# Fitting a minibinder to the strands of a P-II protein

A phenylalanine sits on one strand of this target, with a methionine two places before it and a glutamate two places after. Because side chains alternate along a strand, all three point the same way, making a greasy patch with a charged edge. The protein is a P-II family nitrogen regulator from Rhodocyclales, and its partner here is an 86-residue minibinder.

Target sequence: MTALAHIGRGIEKKLLTAIIRPGKGRRLLEQFAEAPGVLSMSHHHARGTGSSWSQRGKRFFTEQDVLIVLVEADHADAVFAGLYAAAGLGEQGAGMIFSETVLRGHPMMPLDAADW

Starting binder: GVAPVDAKVMGDPDALPDAIAALALRAARRLRARVDSVDATDPTDSGEYHLTFDNDDVRAALEVEELPPLAGGKRYRVPLTVTTDS

This is the structural model for those sequences.
């Protein structure tokens, strides 16, 4: 049964990553973790390398919250837009969100301070 | 090895190089390459982004395509491929 379930699975998934100002991750997790289509959600703190607020050209801030969301593809746009709005990402310097297609497998390991 | 990524990015255009660098680092780690940093340049006059890895065995090719906005925010599609010399 397990092998047939893996073979028959056709549901596409998206992996969403939001990199946002520190201190917002827990509230956003509480708001979106039970949203339709969300399979898992986590957050962690990270520190960017080589940047400061006064020299921002390619980074928004030196410390960040990182949200990782695994979501069914047919709900991904709604969750993507919801996170964009709730995190205020339309403001300059507020952060960014991106999605990747994940057809099979578990969520990727989150980016952490050692990766930056 | 080869790690393709088909990503969408949304936010301030100034954040796009950082998003590209993050996607590229994650892809390089999927190939188990030792990479501690990735830098993405501002686009050239022709709109090309260039990636620099701190490991000479790792390289990337990418495009950036502007998409219709979502919820009033600018969106981009970023087909990206990271390659290692195995």
């Amino acid at each position: 049964m397990t092998a047939l379930a893996h073979i028959g699975r056709g549901i596409e998934k998206k992996l969403l990553t939001a990199i946002i100002r520190p201190g917002k991750g827990r509230r956003l997790l509480e708001q979106f973790a039970e949203a339709p289509g969300v399979l898992s959600m986590s957050h962690h703190h990270a520190r960017g390398t080589g940047s400061s607020w006064s020299q921002r050209g390619k980074r928004f801030f030196t410390e960040q919250d990182v949200l990782i969301v695994l979501v069914e593809a047919d709900h991904a746009d709604a969750v993507f837009a919801g996170l964009y709005a709730a995190a205020g990402l339309g403001e300059q310097g507020a952060g960014m969100i991106f999605s990747e297609t994940v057809l099979r497998g578990h969520p990727m390991m989150p980016l952490d301070a050692a990766d930056w | 090895g080869v790690a393709p990524v088909d990503a969408k990015v949304m936010g301030d255009p100034d954040a796009l190089p950082d998003a590209i660098a993050a996607l590229a680092l994650r892809a390089a780690r999927r190939l188990r390459a030792r990479v501690d940093s990735v830098d993405a340049t501002d686009p050239t006059d022709s709109g090309e982004y260039h990636l620099t890895f701190d490991n000479d065995d790792v390289r990337a090719a990418l495009e950036v395509e502007e998409l219709p906005p979502l919820a009033g925010g600018k969106r981009y599609r970023v087909p990206l491929t990271v390659t290692t010399d195995s």

All structures and effects described here come from computation, not from experiment.

That phenylalanine is F98, flanked by M96 and E100. In the starting model, the binder's first strand pairs with the target's I97 and S99, while its first helix lies across the patch. Each mutant is built on, and compared with, the best design so far: the parent.

## The helix over F98 and the strand beside it

D6P/L23R is predicted to lower affinity sharply, and the parent stays. The binder's D6 only grazes the target's S99, E100 and T101, while its L23 rests against F98 and E100. The mutant has no reliable docked model. Proline could distort the strand, and arginine brings a charge to an aromatic surface, so either may be responsible.

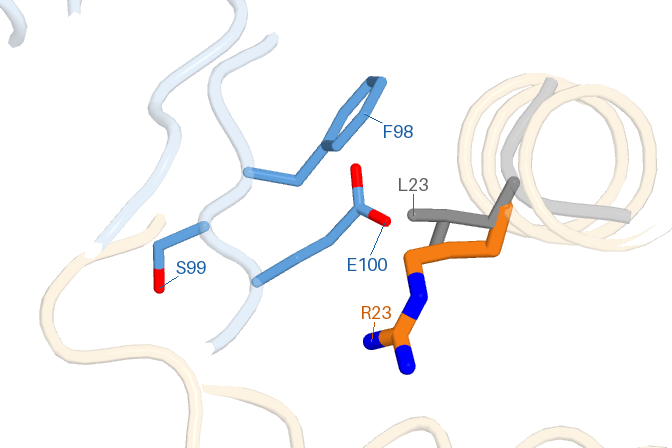
L23R laid onto the parent's pose near F98, S99 and E100, with the old side chain gray, the new one orange and target residues blue. Dashes in these pictures mark polar contacts in a single prediction; the discussion ignores those that don't recur across predictions.

Introduced into the parent, R26Y/L70F/G73N produces a predicted loss in binding and is set aside. On the binder's helix, R26 hydrogen-bonds to the target's T17 and forms a salt bridge with E100. Tyrosine reaches F98 and W116 and hydrogen-bonds to E100, but cannot pair charges. The two loop replacements add contact with the target's D77, A78 and Y84. The binder also shifts, breaking the backbone bond from its M10 to the target's I97, so the lost salt bridge is only one suspect.

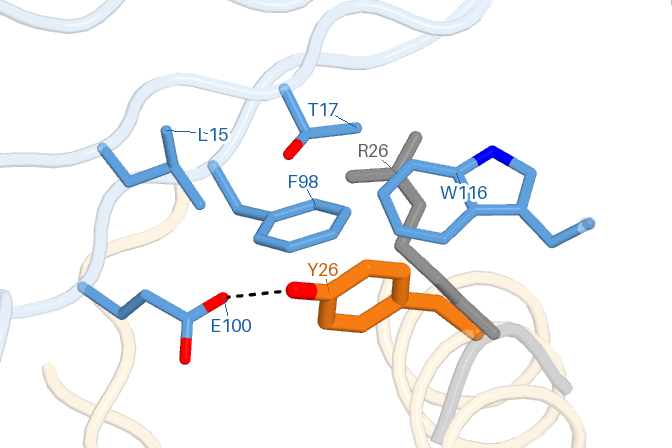
R26Y near the target's T17, F98, E100 and W116, with the old binder laid onto the new pose.

The A19F/L23I/L70F mutant is one to drop, with far weaker predicted binding. In the parent, the binder's A19 meets the target's M96, L23 meets F98 and E100, and L70 meets A81. No trustworthy complex emerges afterwards. A phenyl ring may not fit where alanine sits against the target, though nothing isolates that replacement.

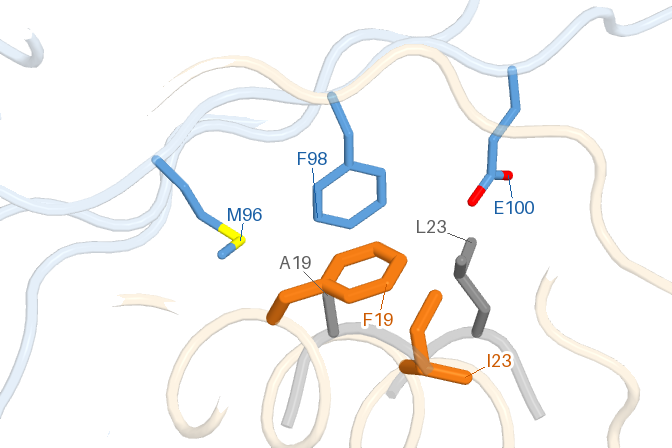
A19F and L23I with the target's M96, F98 and E100.

With K8E/R29K/T41I, the binder is expected to bind about as tightly, so the parent stands. Binder position 8 bonds to the target's S99 through its backbone, which probably explains why reversing its charge is tolerated. K29 gives up a faint touch on the target's D115, and the loop residue I41 finds W53, to no net benefit.

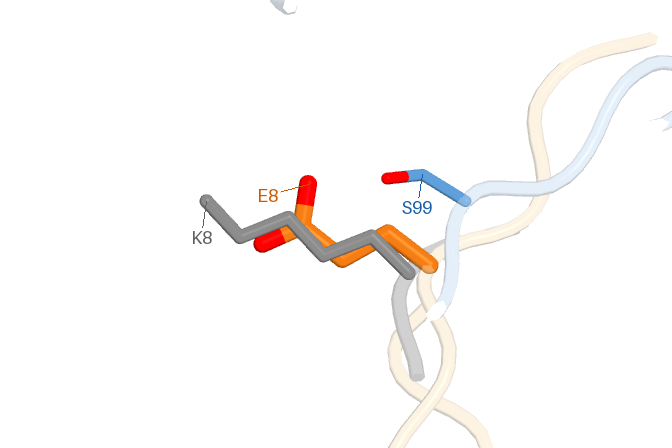
K8E beside the target's S99.

A15L/A22I/L23I is predicted to enhance affinity and becomes the parent. All three replacements lie on the binder's first helix. L15 extends from the target's M96 to F61 and G95, I22 adds the target's I19 to its F98 contact, and I23 keeps F98 while leaving E100. The pose moves, costing the binder's R30 its salt bridge with E100 and its D12 a contact with Q92. Fuller coverage of the greasy patch plausibly outweighs this, but the credit belongs to the group. L23I, it turns out, is acceptable in this company.

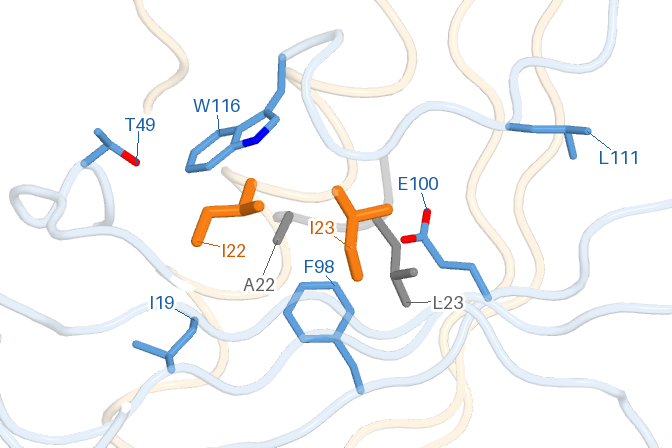
A22I and L23I among the target's I19, F98, E100 and L111.

## The first strand and the neighbouring loops

On its own, V9P produces a computed gain in binding and is carried forward. Proline in the binder's first strand touches the target's M96 and F98, just as valine does. The difference appears elsewhere: the binder moves, its K8 loses the backbone bond to S99, and its D18 gains contact with the target's G48 and hydrogen bonds to T49. The benefit seems to come from how the whole binder sits.

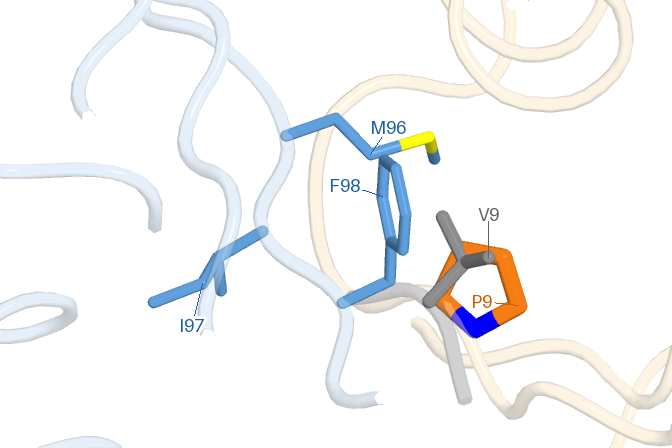
V9P next to the target's M96, I97 and F98.

A40V brings no predicted gain or loss, and is not kept. On the binder's second strand, alanine just brushes the target's T49 and valine just brushes R59. Neither engages much of the surface.

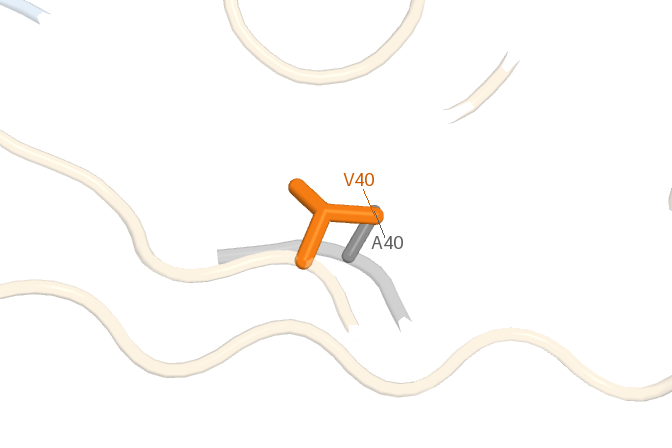
A40V, with no target residue close enough to be drawn.

With M10I/D12Y, modelled binding is far weaker, and the parent stays. The binder's M10 lies against the target's F80 and Y84 and pairs its backbone with I97. D12, in the following loop, now hydrogen-bonds to the target's backbone at G93 and G95. The mutant cannot be placed with confidence, perhaps because it disturbs these neighbouring anchors together.

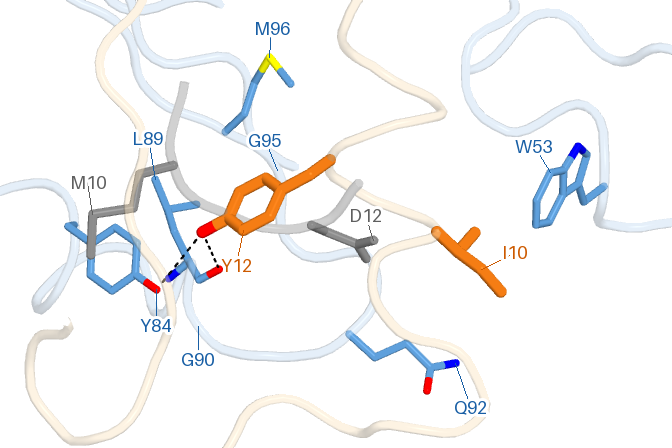
M10I and D12Y near the target's Y84, L89, Q92, G95 and M96.

P9V/D18A is predicted to lower affinity and is discarded. Back at binder position 9, valine touches F98 but no longer M96. Alanine at 18 trades hydrogen bonds with the target's T49, G50 and Q64 for a contact with W53. The pose shifts, restoring the S99 backbone bond but pulling the binder's Y76 off M96. Undoing a helpful replacement could explain the loss without any contribution from D18A.

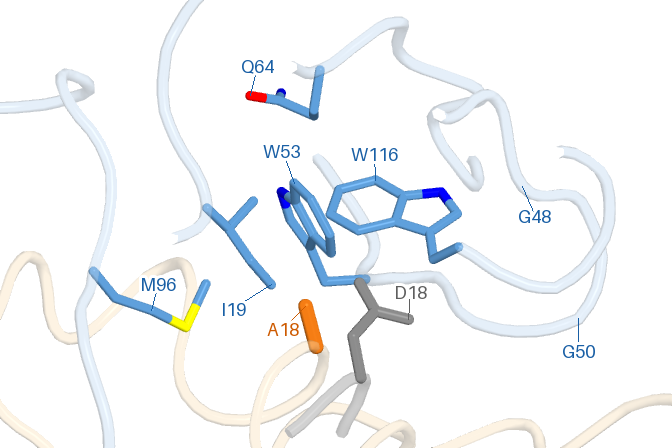
D18A near the target's G48, G50, W53 and Q64.

Introduced into the parent, L16I/I22R/R26K produces a large predicted loss and goes no further. These helix positions normally meet the target's M96, its I19 and F98, and its T17 and E100, respectively. No convincing pose survives. Arginine at 22 puts a charge on the greasy patch, and lysine at 26 keeps the charge but lacks arginine's reach and hydrogen-bonding geometry. Their effects cannot be separated from that of L16I.

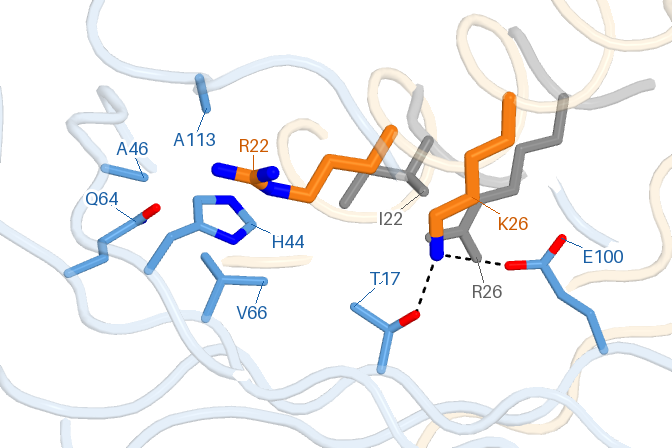
I22R and R26K near the target's T17, Q64, V66 and E100.

D12L is a mutant to drop: predicted binding falls steeply. Here a single replacement is enough to leave the binder without a dependable pose. Its aspartate loop normally bonds to the target's backbone at G93 and G95, and leucine's side chain cannot hydrogen-bond. A small polar residue probably helps both to shape and to secure this loop, which could also explain the result with tyrosine.

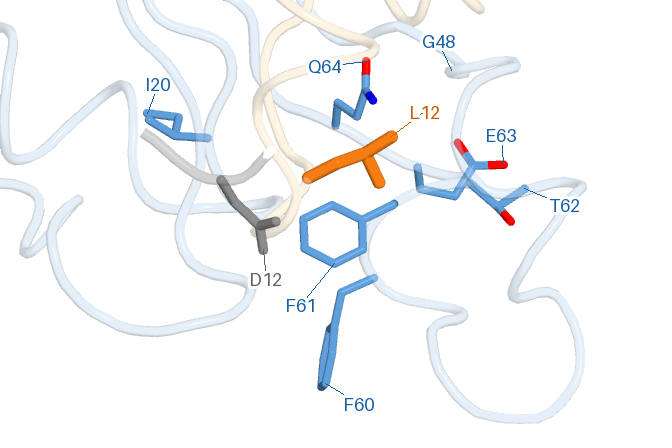
D12L laid onto the parent's pose, with the target's G48, F60, F61 and Q64 drawn.

With P9A/A40V, the binder is predicted to bind more tightly, making this the new parent. Alanine at 9 keeps the M96 and F98 contacts, the binder's K8 regains its backbone bond to S99, and V40 makes a backbone hydrogen bond to the target's S51. On the helix, I22 now reaches the target's P110 and R26 bonds to the backbone of M108. Since A40V alone is neutral on the same parent, P9A probably matters most, although the two may cooperate. Alanine may offer a compact side chain without proline's constraint on strand pairing.

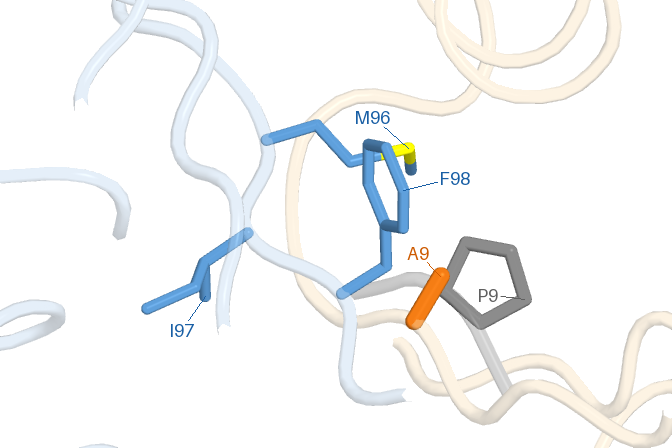
P9A next to the target's M96, I97 and F98.

## The helix face and the target's tail

V5N/I22M is predicted to preserve affinity and is not adopted. Asparagine, early in the binder's first strand, turns a glancing contact with the target's E100 into a hydrogen bond. Methionine at 22 keeps the target's I19 and F98 and swaps P110 for V66, while the binder's R26 loses its bond to M108. The changes either cancel or matter little.

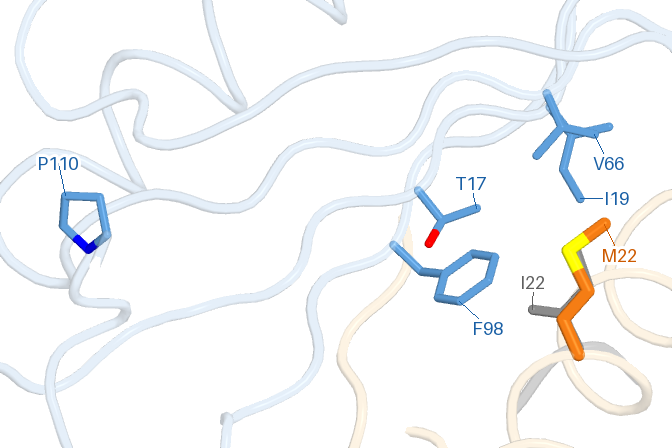
I22M among the target's T17, I19, V66, F98 and P110.

Introduced into the parent, L15I/V40L/T41G produces no net change in computed binding, so it is left behind. The binder's I15 retains G95 and M96 and adds the target's I19. L40 loses the S51 bond and only skims W53, and position 41 has no lasting contact either way. The helix also loses its links to the target's M108 and P110, which suggests that these are dispensable.

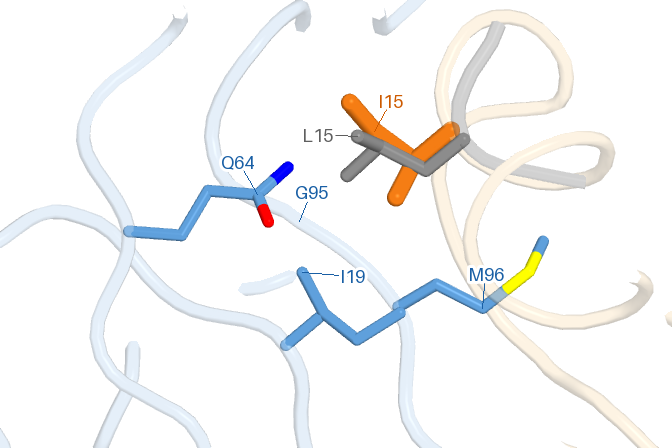
L15I near the target's I19, Q64, G95 and M96.

I22G shows no predicted gain or loss, and the parent stays. Removing the side chain erases this binder position's contacts with the target's I19, F98 and P110, and R26 again lets go of M108. The contacts do not explain so mild an outcome. Evidently this parent does not depend on bulk at 22, a caution against crediting A22I for the earlier gain.

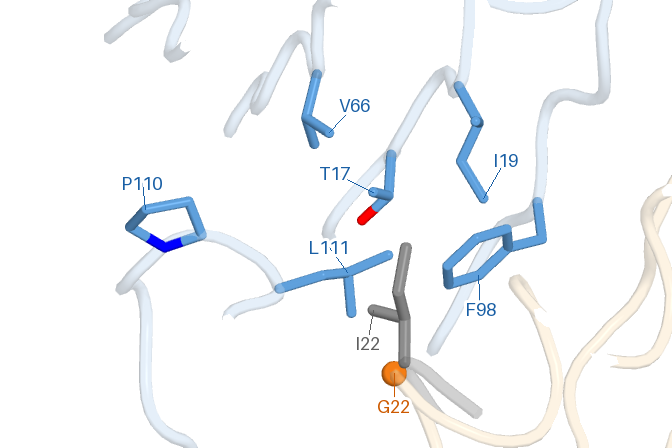
I22G near the target's I19, V66, F98 and P110.

With K8E/D18A, the binder is expected to hold on just as tightly, and neither replacement is kept. Its E8 preserves the backbone bond to S99, while A18 exchanges hydrogen bonds with the target's T49 and Q64 for contact with W53. D18 thus looks optional here, which points toward P9V in the earlier P9V/D18A loss, albeit on a different parent.

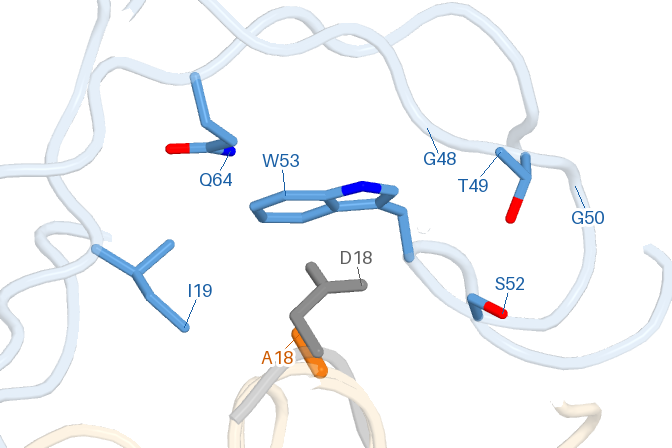
D18A near the target's T49, S52, W53 and Q64.

R26L/R29Y/V40Q is predicted to lower affinity greatly and is rejected. The binder's R26 links the target's T17, E100, P107 and M108, whereas leucine merely grazes the target's L15 and E100. Y29 moves from L111 to P107, Q40 loses the S51 bond, and the pose shifts. Because the S51 and M108 bonds disappear harmlessly elsewhere, losing the polar grip on T17 and E100 is the likeliest cause, though it is not tested alone.

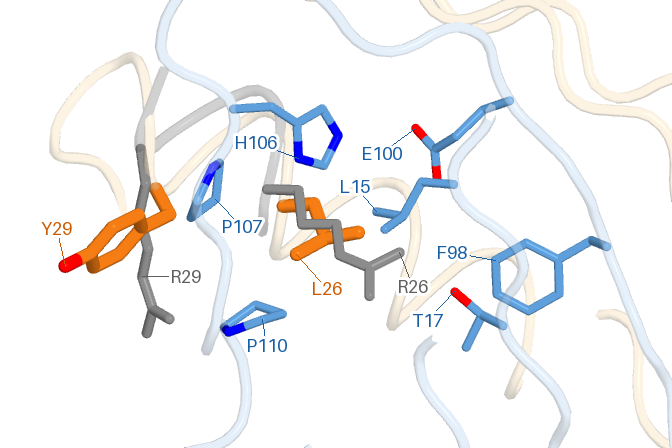
R26L and R29Y near the target's T17, F98, E100 and P107.

## What the target wants

The best design is the P9A/A40V mutant, which differs from the start by V9A/A15L/A22I/L23I/A40V. Its modelled interface is confident and its predicted binding is far better.

Final binder: GVAPVDAKAMGDPDLLPDAIAIIALRAARRLRARVDSVDVTDPTDSGEYHLTFDNDDVRAALEVEELPPLAGGKRYRVPLTVTTDS

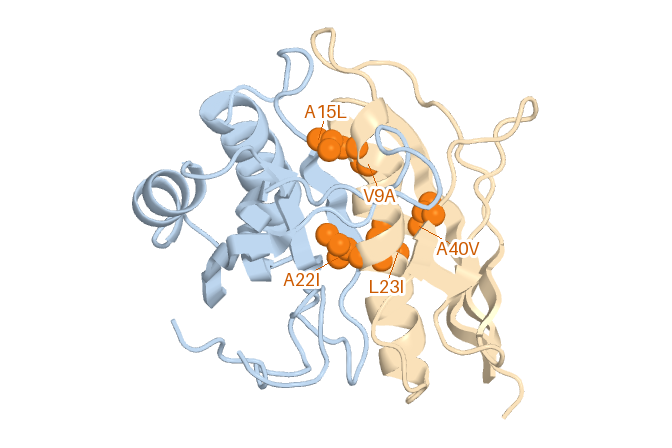
The final complex, with the target pale blue, the binder pale orange and side chains that differ from the start as orange spheres.

The predictions favor a binder strand paired with the target's I97 and S99, with a compact residue, preferably alanine, at binder position 9. Position 8 works through its backbone and accepts either charge. M10, against the target's F80 and Y84, is worth retaining, though it is never changed alone. The clearest single requirement is the binder's D12 beside G93 and G95, where bulky hydrophobic residues are best avoided.

Over the target's M96 and F98, the models favor aliphatic side chains at binder positions 15, 16 and 23, with alanine at 19. Positions 18, 22 and 40 are more forgiving. Mutants with arginine at 22 or 23, or phenylalanine at 19, fare badly, always alongside other replacements. At the patch's charged edge, the predictions favor keeping the binder's R26 against T17 and E100: every mutant that replaces it, even with lysine, is computed to bind less well, although each carries other changes too.